Reading a nanobody interface on a restriction endonuclease, one substitution at a time

Begin with an arginine. It sits on a helix of the target, its positive charge held out beside a strand of small and greasy residues, and the starting binder meets it with a glutamate. The target is a restriction endonuclease from Novacetimonas, and the chain shown may be one domain of it. The binder is a nanobody, numbered straight along its chain. Every structure and every outcome described here is computed, not measured.

Target sequence: MGEKRKQTSSKTEVHNEPAIEVKSNKVTLTVLNDTIRKKESVGAELIAIVSTQGFTKPAREEAKKRNISVAVIPEAVIIEHRKDREKDKK

Starting binder sequence: QVQLVEYGGGSVQAGGYLRLSCVASGSIGYLIATGWYRQAPGKERELVASIESNGYTSYADSVKGRFTISRDNAKNTVYLQMNSLKPEDTAVYYCAALYLSGRIRAYWGQGTQVTVSS

That arginine is the target's R60. Nearby on the target lie K64, also positive, the strand residues V50 and S69 to I73, and a helix carrying V77, I78 and H81. In the starting model, the binder's E52 forms a salt bridge with R60. Its I32, L98, L100 and I104 pack on the target's hydrophobic surface, and its Y30 lies over I73 and V77. Each candidate below alters the working design, which is the best one so far, and replaces it only if it is predicted to do better.

1. The first candidate has I to D at position 104, in CDR3. In the working design, I104 packs on the target's V50. Predicted affinity falls steeply, and the working design stays. The binder shifts in the model, and D104 only grazes P18 and I20; the salt bridge from the binder's R45 to the target's E45 is lost too. Probably a charged side chain is a poor match for this greasy patch.

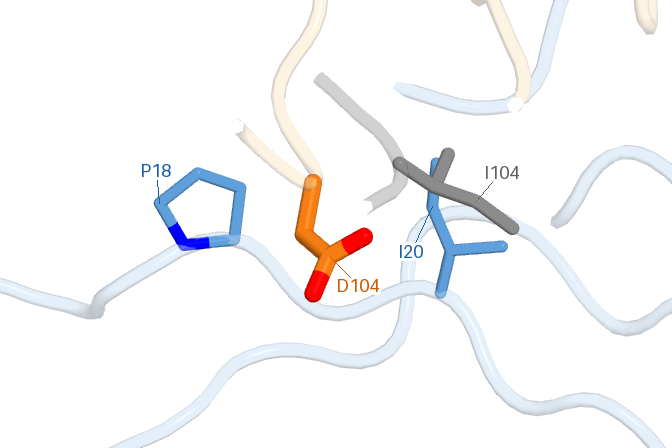
I104D, with the old side chain in gray, the new one in orange and the target's P18 and I20 in blue. Here and below, any dashes link polar atoms that lie close in one sampled model; the text follows the consensus of the predictions, so the two can differ.

2. The next candidate pairs Y to F at position 56, in CDR2, with L to D at position 98, in CDR3. Y56 packs on the target's R60, and L98 on its I20 and A48. Together the substitutions are predicted to be severely damaging, so neither is kept. The model offers no trustworthy placement, hence no new contacts to read. A charge set among hydrophobic residues is a likely contributor, but the pair cannot be separated.

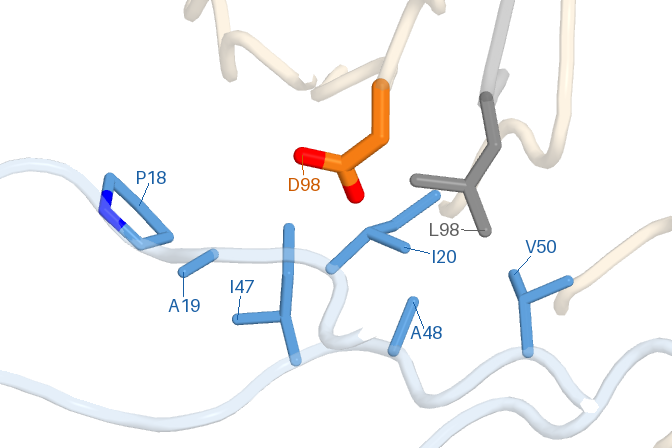
L98D beside the target's I20, I47, A48 and V50, with P18 and A19 also drawn.

3. Here Y to L at position 59, in CDR2, comes with R to G at position 105, in CDR3. Y59 lightly touches the target's K64, and R105 lightly touches I20. The pair is predicted to be tolerated, with affinity about level, and the working design is unchanged. L59 now makes a hydrogen bond to K64 through its backbone, while G105 still just brushes I20. Both old side chains had little contact to lose, which may be why.

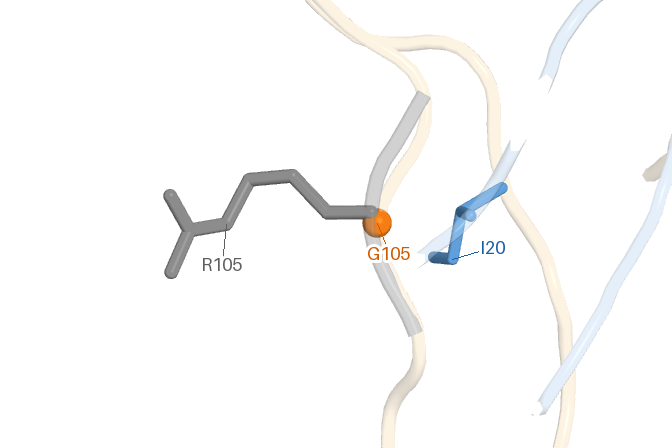
R105G beside the target's I20.

4. This candidate combines E to W at position 52, in CDR2, with A to I at position 106, in CDR3. E52 has a salt bridge with the target's R60, packs on A71 and hydrogen-bonds to the backbone of V72; A106 has slight contact with I20. The pair is predicted to diminish binding greatly, and it is dropped. No reliable pose comes back. Tryptophan cannot replace the negative charge facing R60, a plausible part of the loss, though A106I may share in it.

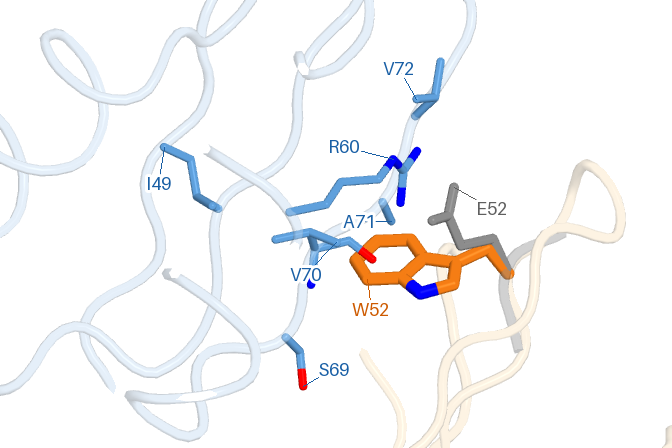
E52W laid onto the earlier design's pose, with the target's R60, A71 and V72 among the residues drawn.

5. Now S to R at position 58, in CDR2. The small S58 makes only light contact with the target's K64. Predicted affinity is far lower, and the working design stands. The model cannot settle on a pose, so the new contacts are unknown. Still, the substitution brings a positive charge to a place next to a lysine, and repulsion is the likely problem.

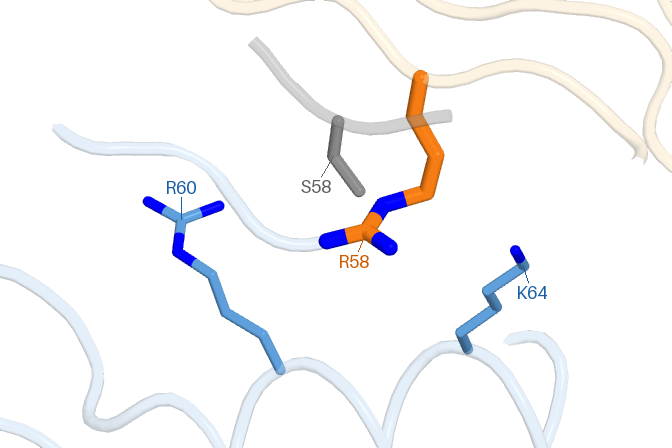
S58R near the target's R60 and K64.

6. Back to position 104 in CDR3, this time I to N. As before, I104 packs on the target's V50. The substitution is predicted to be badly damaging, and it is not carried forward. The pose is too uncertain to interpret. Asparagine has no charge, so the likelier trouble is its polarity in a hydrophobic setting.

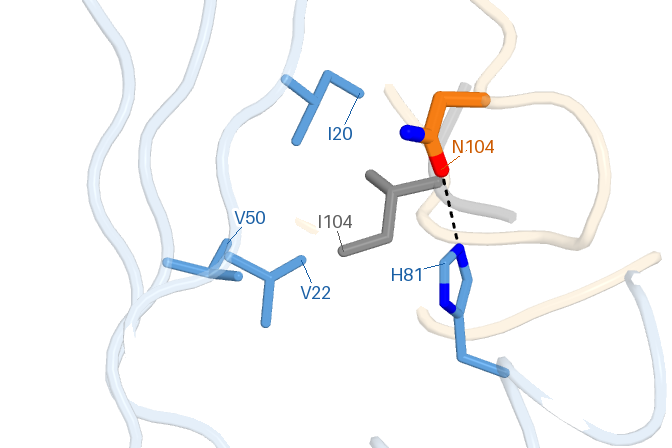
I104N near the target's I20, V22, V50 and H81.

7. Two CDR3 substitutions come together: L to F at position 98 and L to I at position 100. L98 packs on the target's I20 and A48; L100 packs on V77, I78 and H81. Predicted affinity drops sharply, and the working design remains. Again there is no dependable pose. All four side chains are hydrophobic, so greasiness alone does not seem to be enough; size or shape may matter, but which substitution does the harm is open.

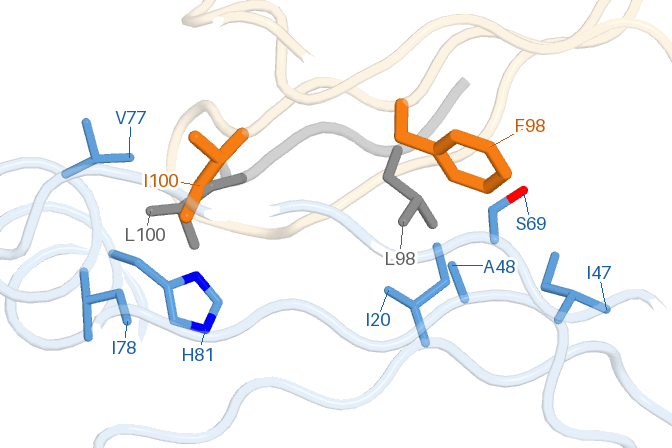
L98F and L100I, with the target's I20, A48, V77, I78 and H81 among the residues drawn.

8. Position 104 once more, with I to L, the mildest change yet tried there. The old contact is the packing of I104 on the target's V50. Even so, the candidate is predicted to bind far more weakly, and it is set aside. The model yields no confident arrangement, so the contacts cannot explain the size of the drop. Leucine is as greasy as isoleucine but branches differently, and shape is a reasonable suspect.

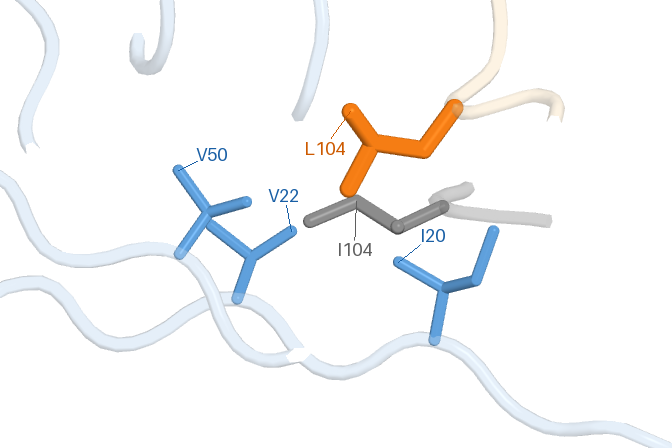
I104L near the target's I20, V22 and V50.

9. In CDR1, Y to H at position 30. Y30 packs on the target's I73 and V77. Predicted affinity is essentially unchanged, and the working design keeps its tyrosine. H30 retains only a light touch on V77, and the binder's I32 loses its packing on V50. Elsewhere, the binder's L100 gains packing on the target's E80, and its R103 on H81 and D84. Those gains may offset the losses.

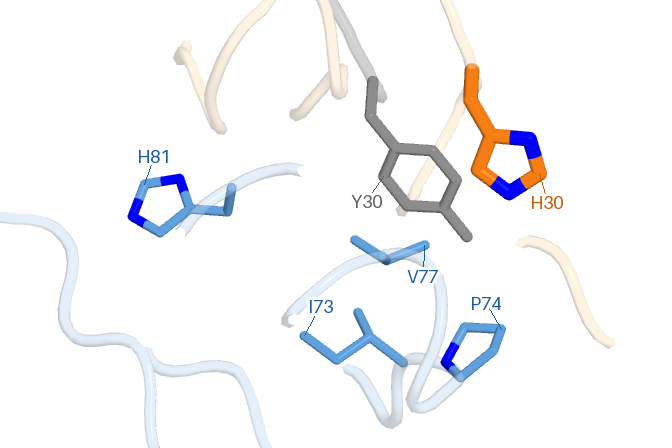
Y30H near the target's I73, P74, V77 and H81.

10. Position 58 in CDR2 returns, now S to W. S58 has its slight contact with the target's K64. Predicted affinity is lower, though the fall is plain rather than drastic, and the working design is kept. W58 does pack on K64, yet the neighboring salt bridge between the binder's D61 and K64 disappears. Perhaps the bulky, uncharged ring gains less than the lost charge pairing was worth.

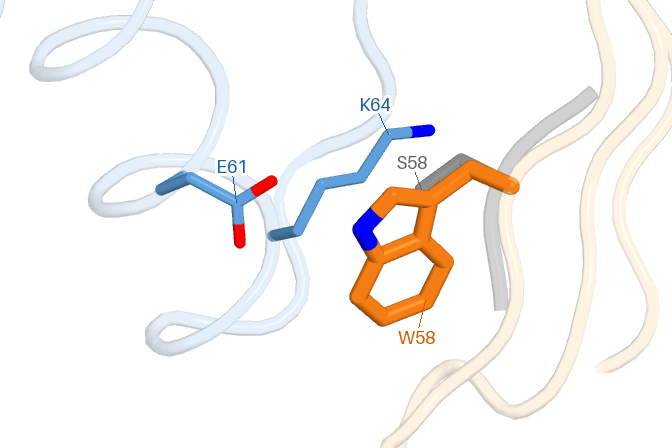
S58W near the target's E61 and K64.

11. At position 56 in CDR2, Y to D. Y56 packs on the target's R60. The substitution is predicted to be tolerated, leaving affinity about where it was, so the working design does not change. One might expect an acid to pair with R60, but D56 finds no steady partner on the target. Opposite charge may be no help here if the short side chain does not engage.

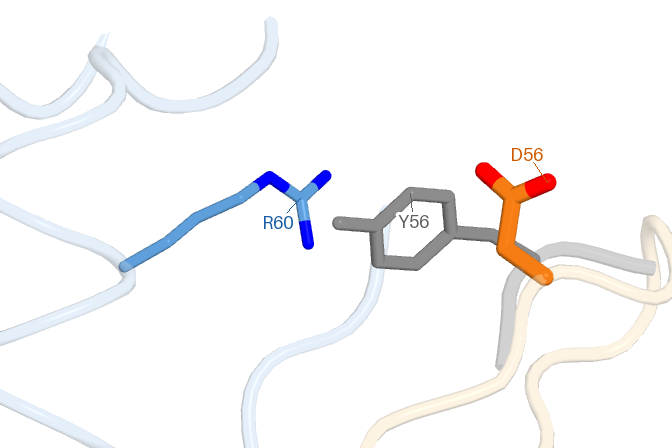
Y56D near the target's R60.

12. The same position again, now Y to R. The residue being replaced is still Y56, packed on the target's R60. Predicted affinity rises, and the candidate becomes the working design, with R56 carried forward. R56 also packs on R60, although the two positive charges sit close together. The contacts do not explain the gain, since like charges should, if anything, count against it.

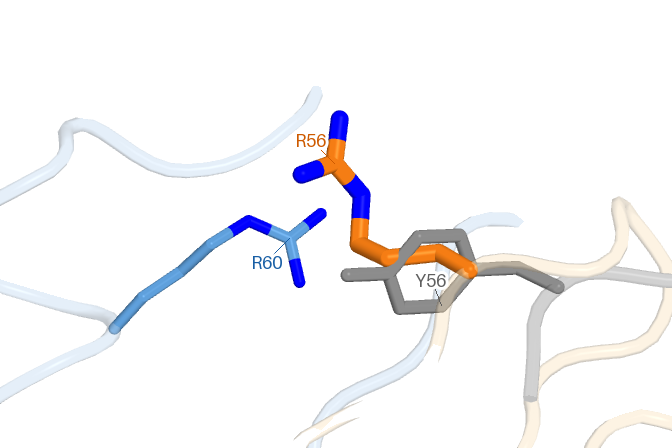
Y56R near the target's R60.

13. Building on R56, this candidate has S to D at position 58, in CDR2, and A to R at position 106, in CDR3. S58 lightly touches the target's K64; A106 does the same to I20 and I47. The pair is predicted to boost binding, and both substitutions join the working design. D58 forms a salt bridge with K64, while the one from D61 is lost; R106 packs on I47. Opposite charge at position 58 probably helps, but the two effects are not separated here.

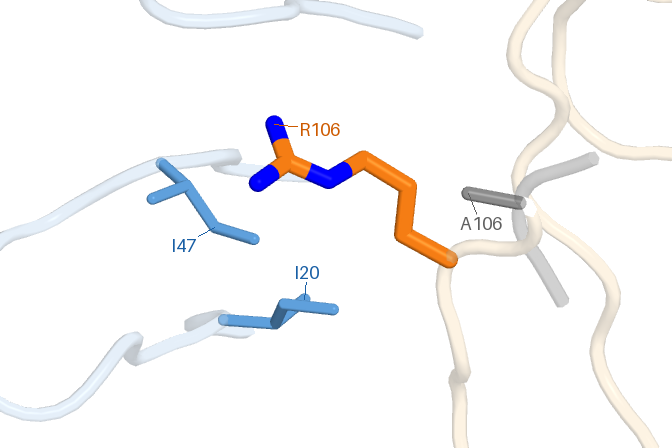
A106R near the target's I20 and I47.

14. Position 52 in CDR2 is revisited with E to L alone. E52 still bridges to the target's R60, packs on A71 and hydrogen-bonds to the backbone of V72. Predicted affinity collapses, and E52 stays. No pose can be trusted, but leucine offers neither the charge nor the hydrogen bonding of glutamate, which likely accounts for much of the loss.

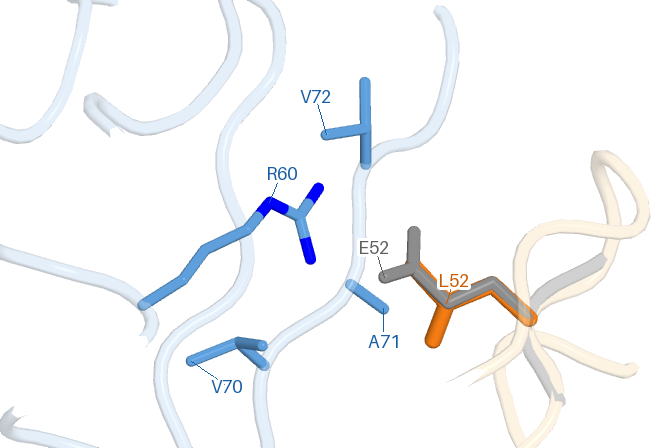
E52L laid onto the earlier design's pose, near the target's R60, V70, A71 and V72.

15. In CDR1, A to R at position 33. A33 makes only light contact with the target's A71. The substitution is predicted to be advantageous, and R33 enters the working design. Its side chain hydrogen-bonds to S69 and to the backbone of V70, and packs on S69 and A71. A backbone hydrogen bond from the binder's G102 to H81 is lost. A longer, polar side chain apparently reaches partners that alanine cannot.

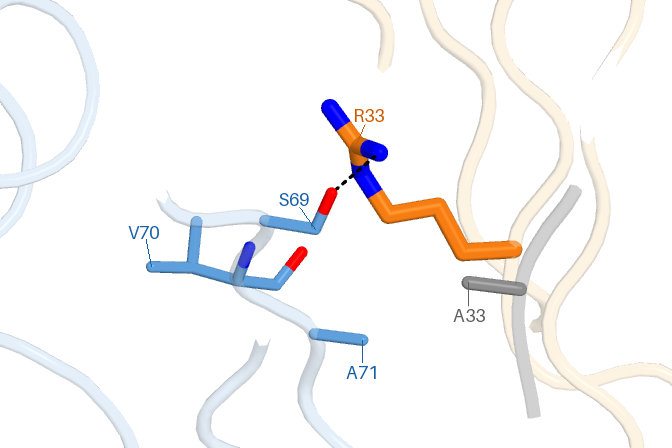
A33R near the target's S69, V70 and A71.

16. Next door in CDR1, I to R at position 32. I32 packs on the target's V50 and I73. This one is predicted to be heavily damaging, and the working design holds. The model gives no dependable pose. The same arginine that suits position 33 would put a charge where the old side chain met two hydrophobic residues, a likely mismatch.

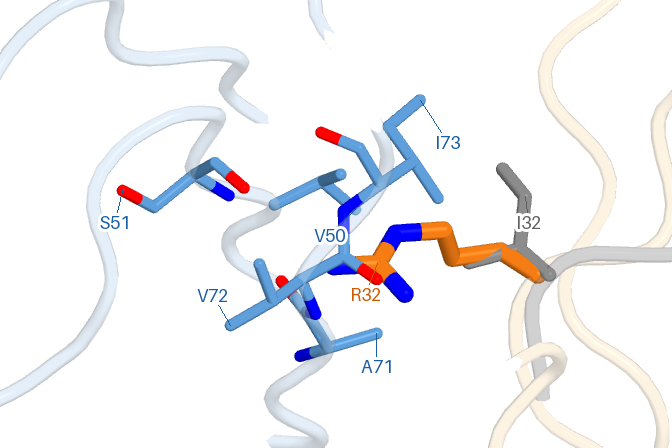
I32R laid onto the earlier design's pose, with the target's V50 and I73 among the residues drawn.

17. Two CDR2 positions change at once: R to D at position 56 and D to Y at position 58. R56 packs on the target's R60 despite the like charge, and D58 holds a salt bridge with K64. Predicted affinity is much lower, and both old residues remain. The pose is unreliable. Losing the negative charge opposite K64 is a fair suspicion, but the pair does not show which substitution matters more.

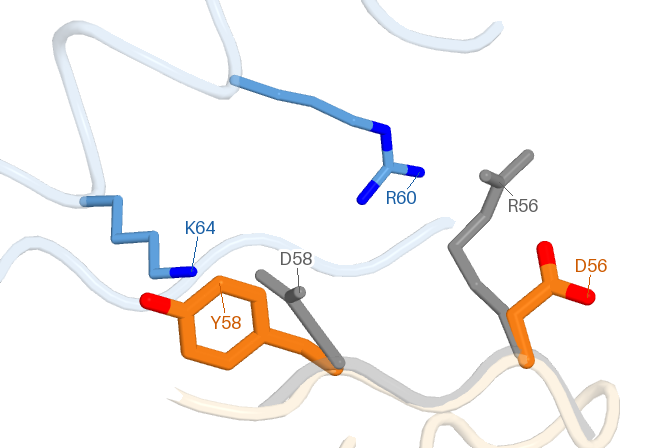
R56D and D58Y laid onto the earlier design's pose, near the target's R60 and K64.

18. In CDR3, R to I at position 106, on its own. R106 packs on the target's I47. Predicted affinity falls, plainly but not catastrophically, and R106 is retained. I106 just skims I20 and I47, even as the binder's R45 gains a backbone hydrogen bond to N67. The longer arginine seems to cover I47 better.

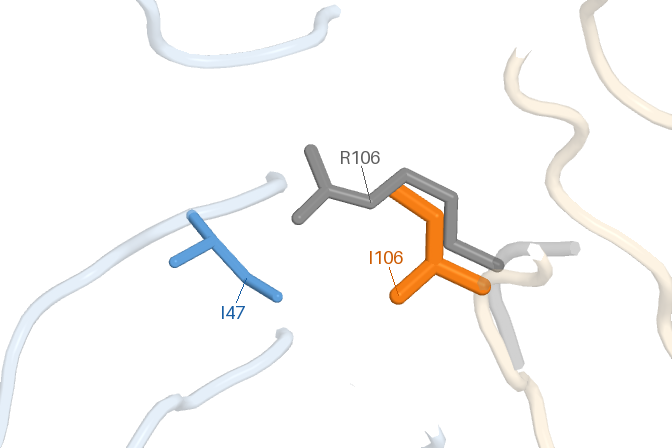
R106I near the target's I47.

19. Finally, Y to V at position 30, in CDR1. In the working design Y30 packs on the target's I73, V77 and H81. Predicted affinity is about even, so the tyrosine stays. V30 keeps only slight contact with V77, while the backbone of the binder's G102 regains its hydrogen bond to H81. That may compensate for the smaller side chain.

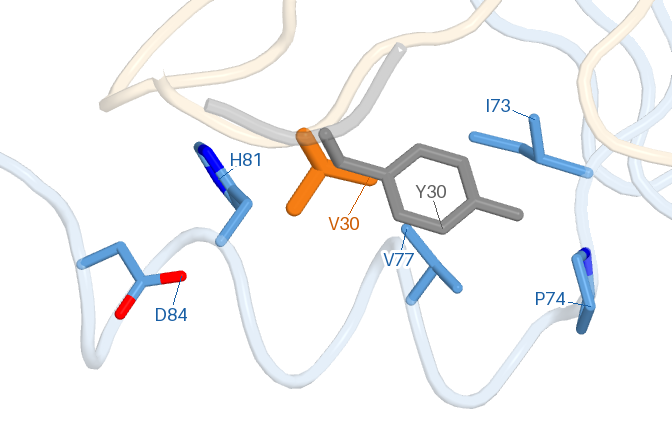
Y30V near the target's I73, P74, V77, H81 and D84.

The best design overall is therefore the one carrying R33, R56, D58 and R106. Its predicted affinity is far higher than the starting binder's, and its modelled interface is confident.

Final binder sequence: QVQLVEYGGGSVQAGGYLRLSCVASGSIGYLIRTGWYRQAPGKERELVASIESNGRTDYADSVKGRFTISRDNAKNTVYLQMNSLKPEDTAVYYCAALYLSGRIRRYWGQGTQVTVSS

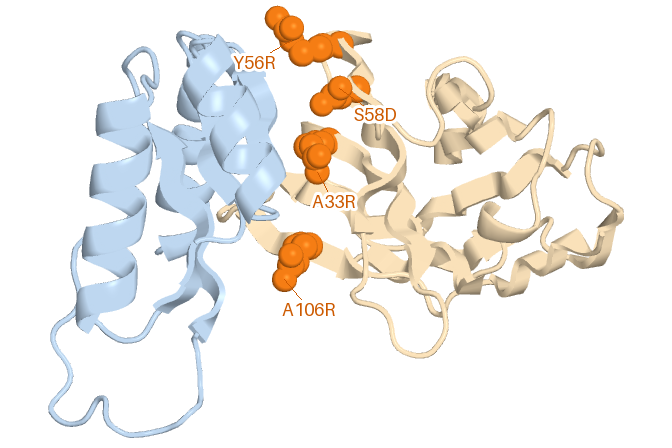
The whole final complex, with the target in pale blue, the binder in pale orange and the side chains that differ from the start as orange spheres.

So what does this target want from a binder? The predictions favor a hydrophobic core ringed by well-placed charge. At position 104 they favor isoleucine specifically: aspartate, asparagine and even leucine are all predicted to be very costly. Position 32 also favors isoleucine over arginine. Leucines at 98 and 100 look worth keeping, though both were changed only in pairs, so their separate weights are unknown.

Around that core, position 52 calls for glutamate, to answer R60 and reach the backbone of V72. Position 58, facing K64, appears to favor aspartate; arginine and tryptophan do worse there when tried alone, but aspartate's own gain came alongside A106R. Position 33 rewards an arginine that can hydrogen-bond along the strand at S69 and V70. Position 106 favors arginine over isoleucine.

Position 56 is a caution against simple charge rules: arginine is predicted to beat tyrosine beside R60, while aspartate merely matches it. Position 30 is forgiving, accepting histidine or valine at little predicted cost. What the predictions advise against is polar or charged side chains at 32 and 104, positive charge at 58, and giving up the acid at 52.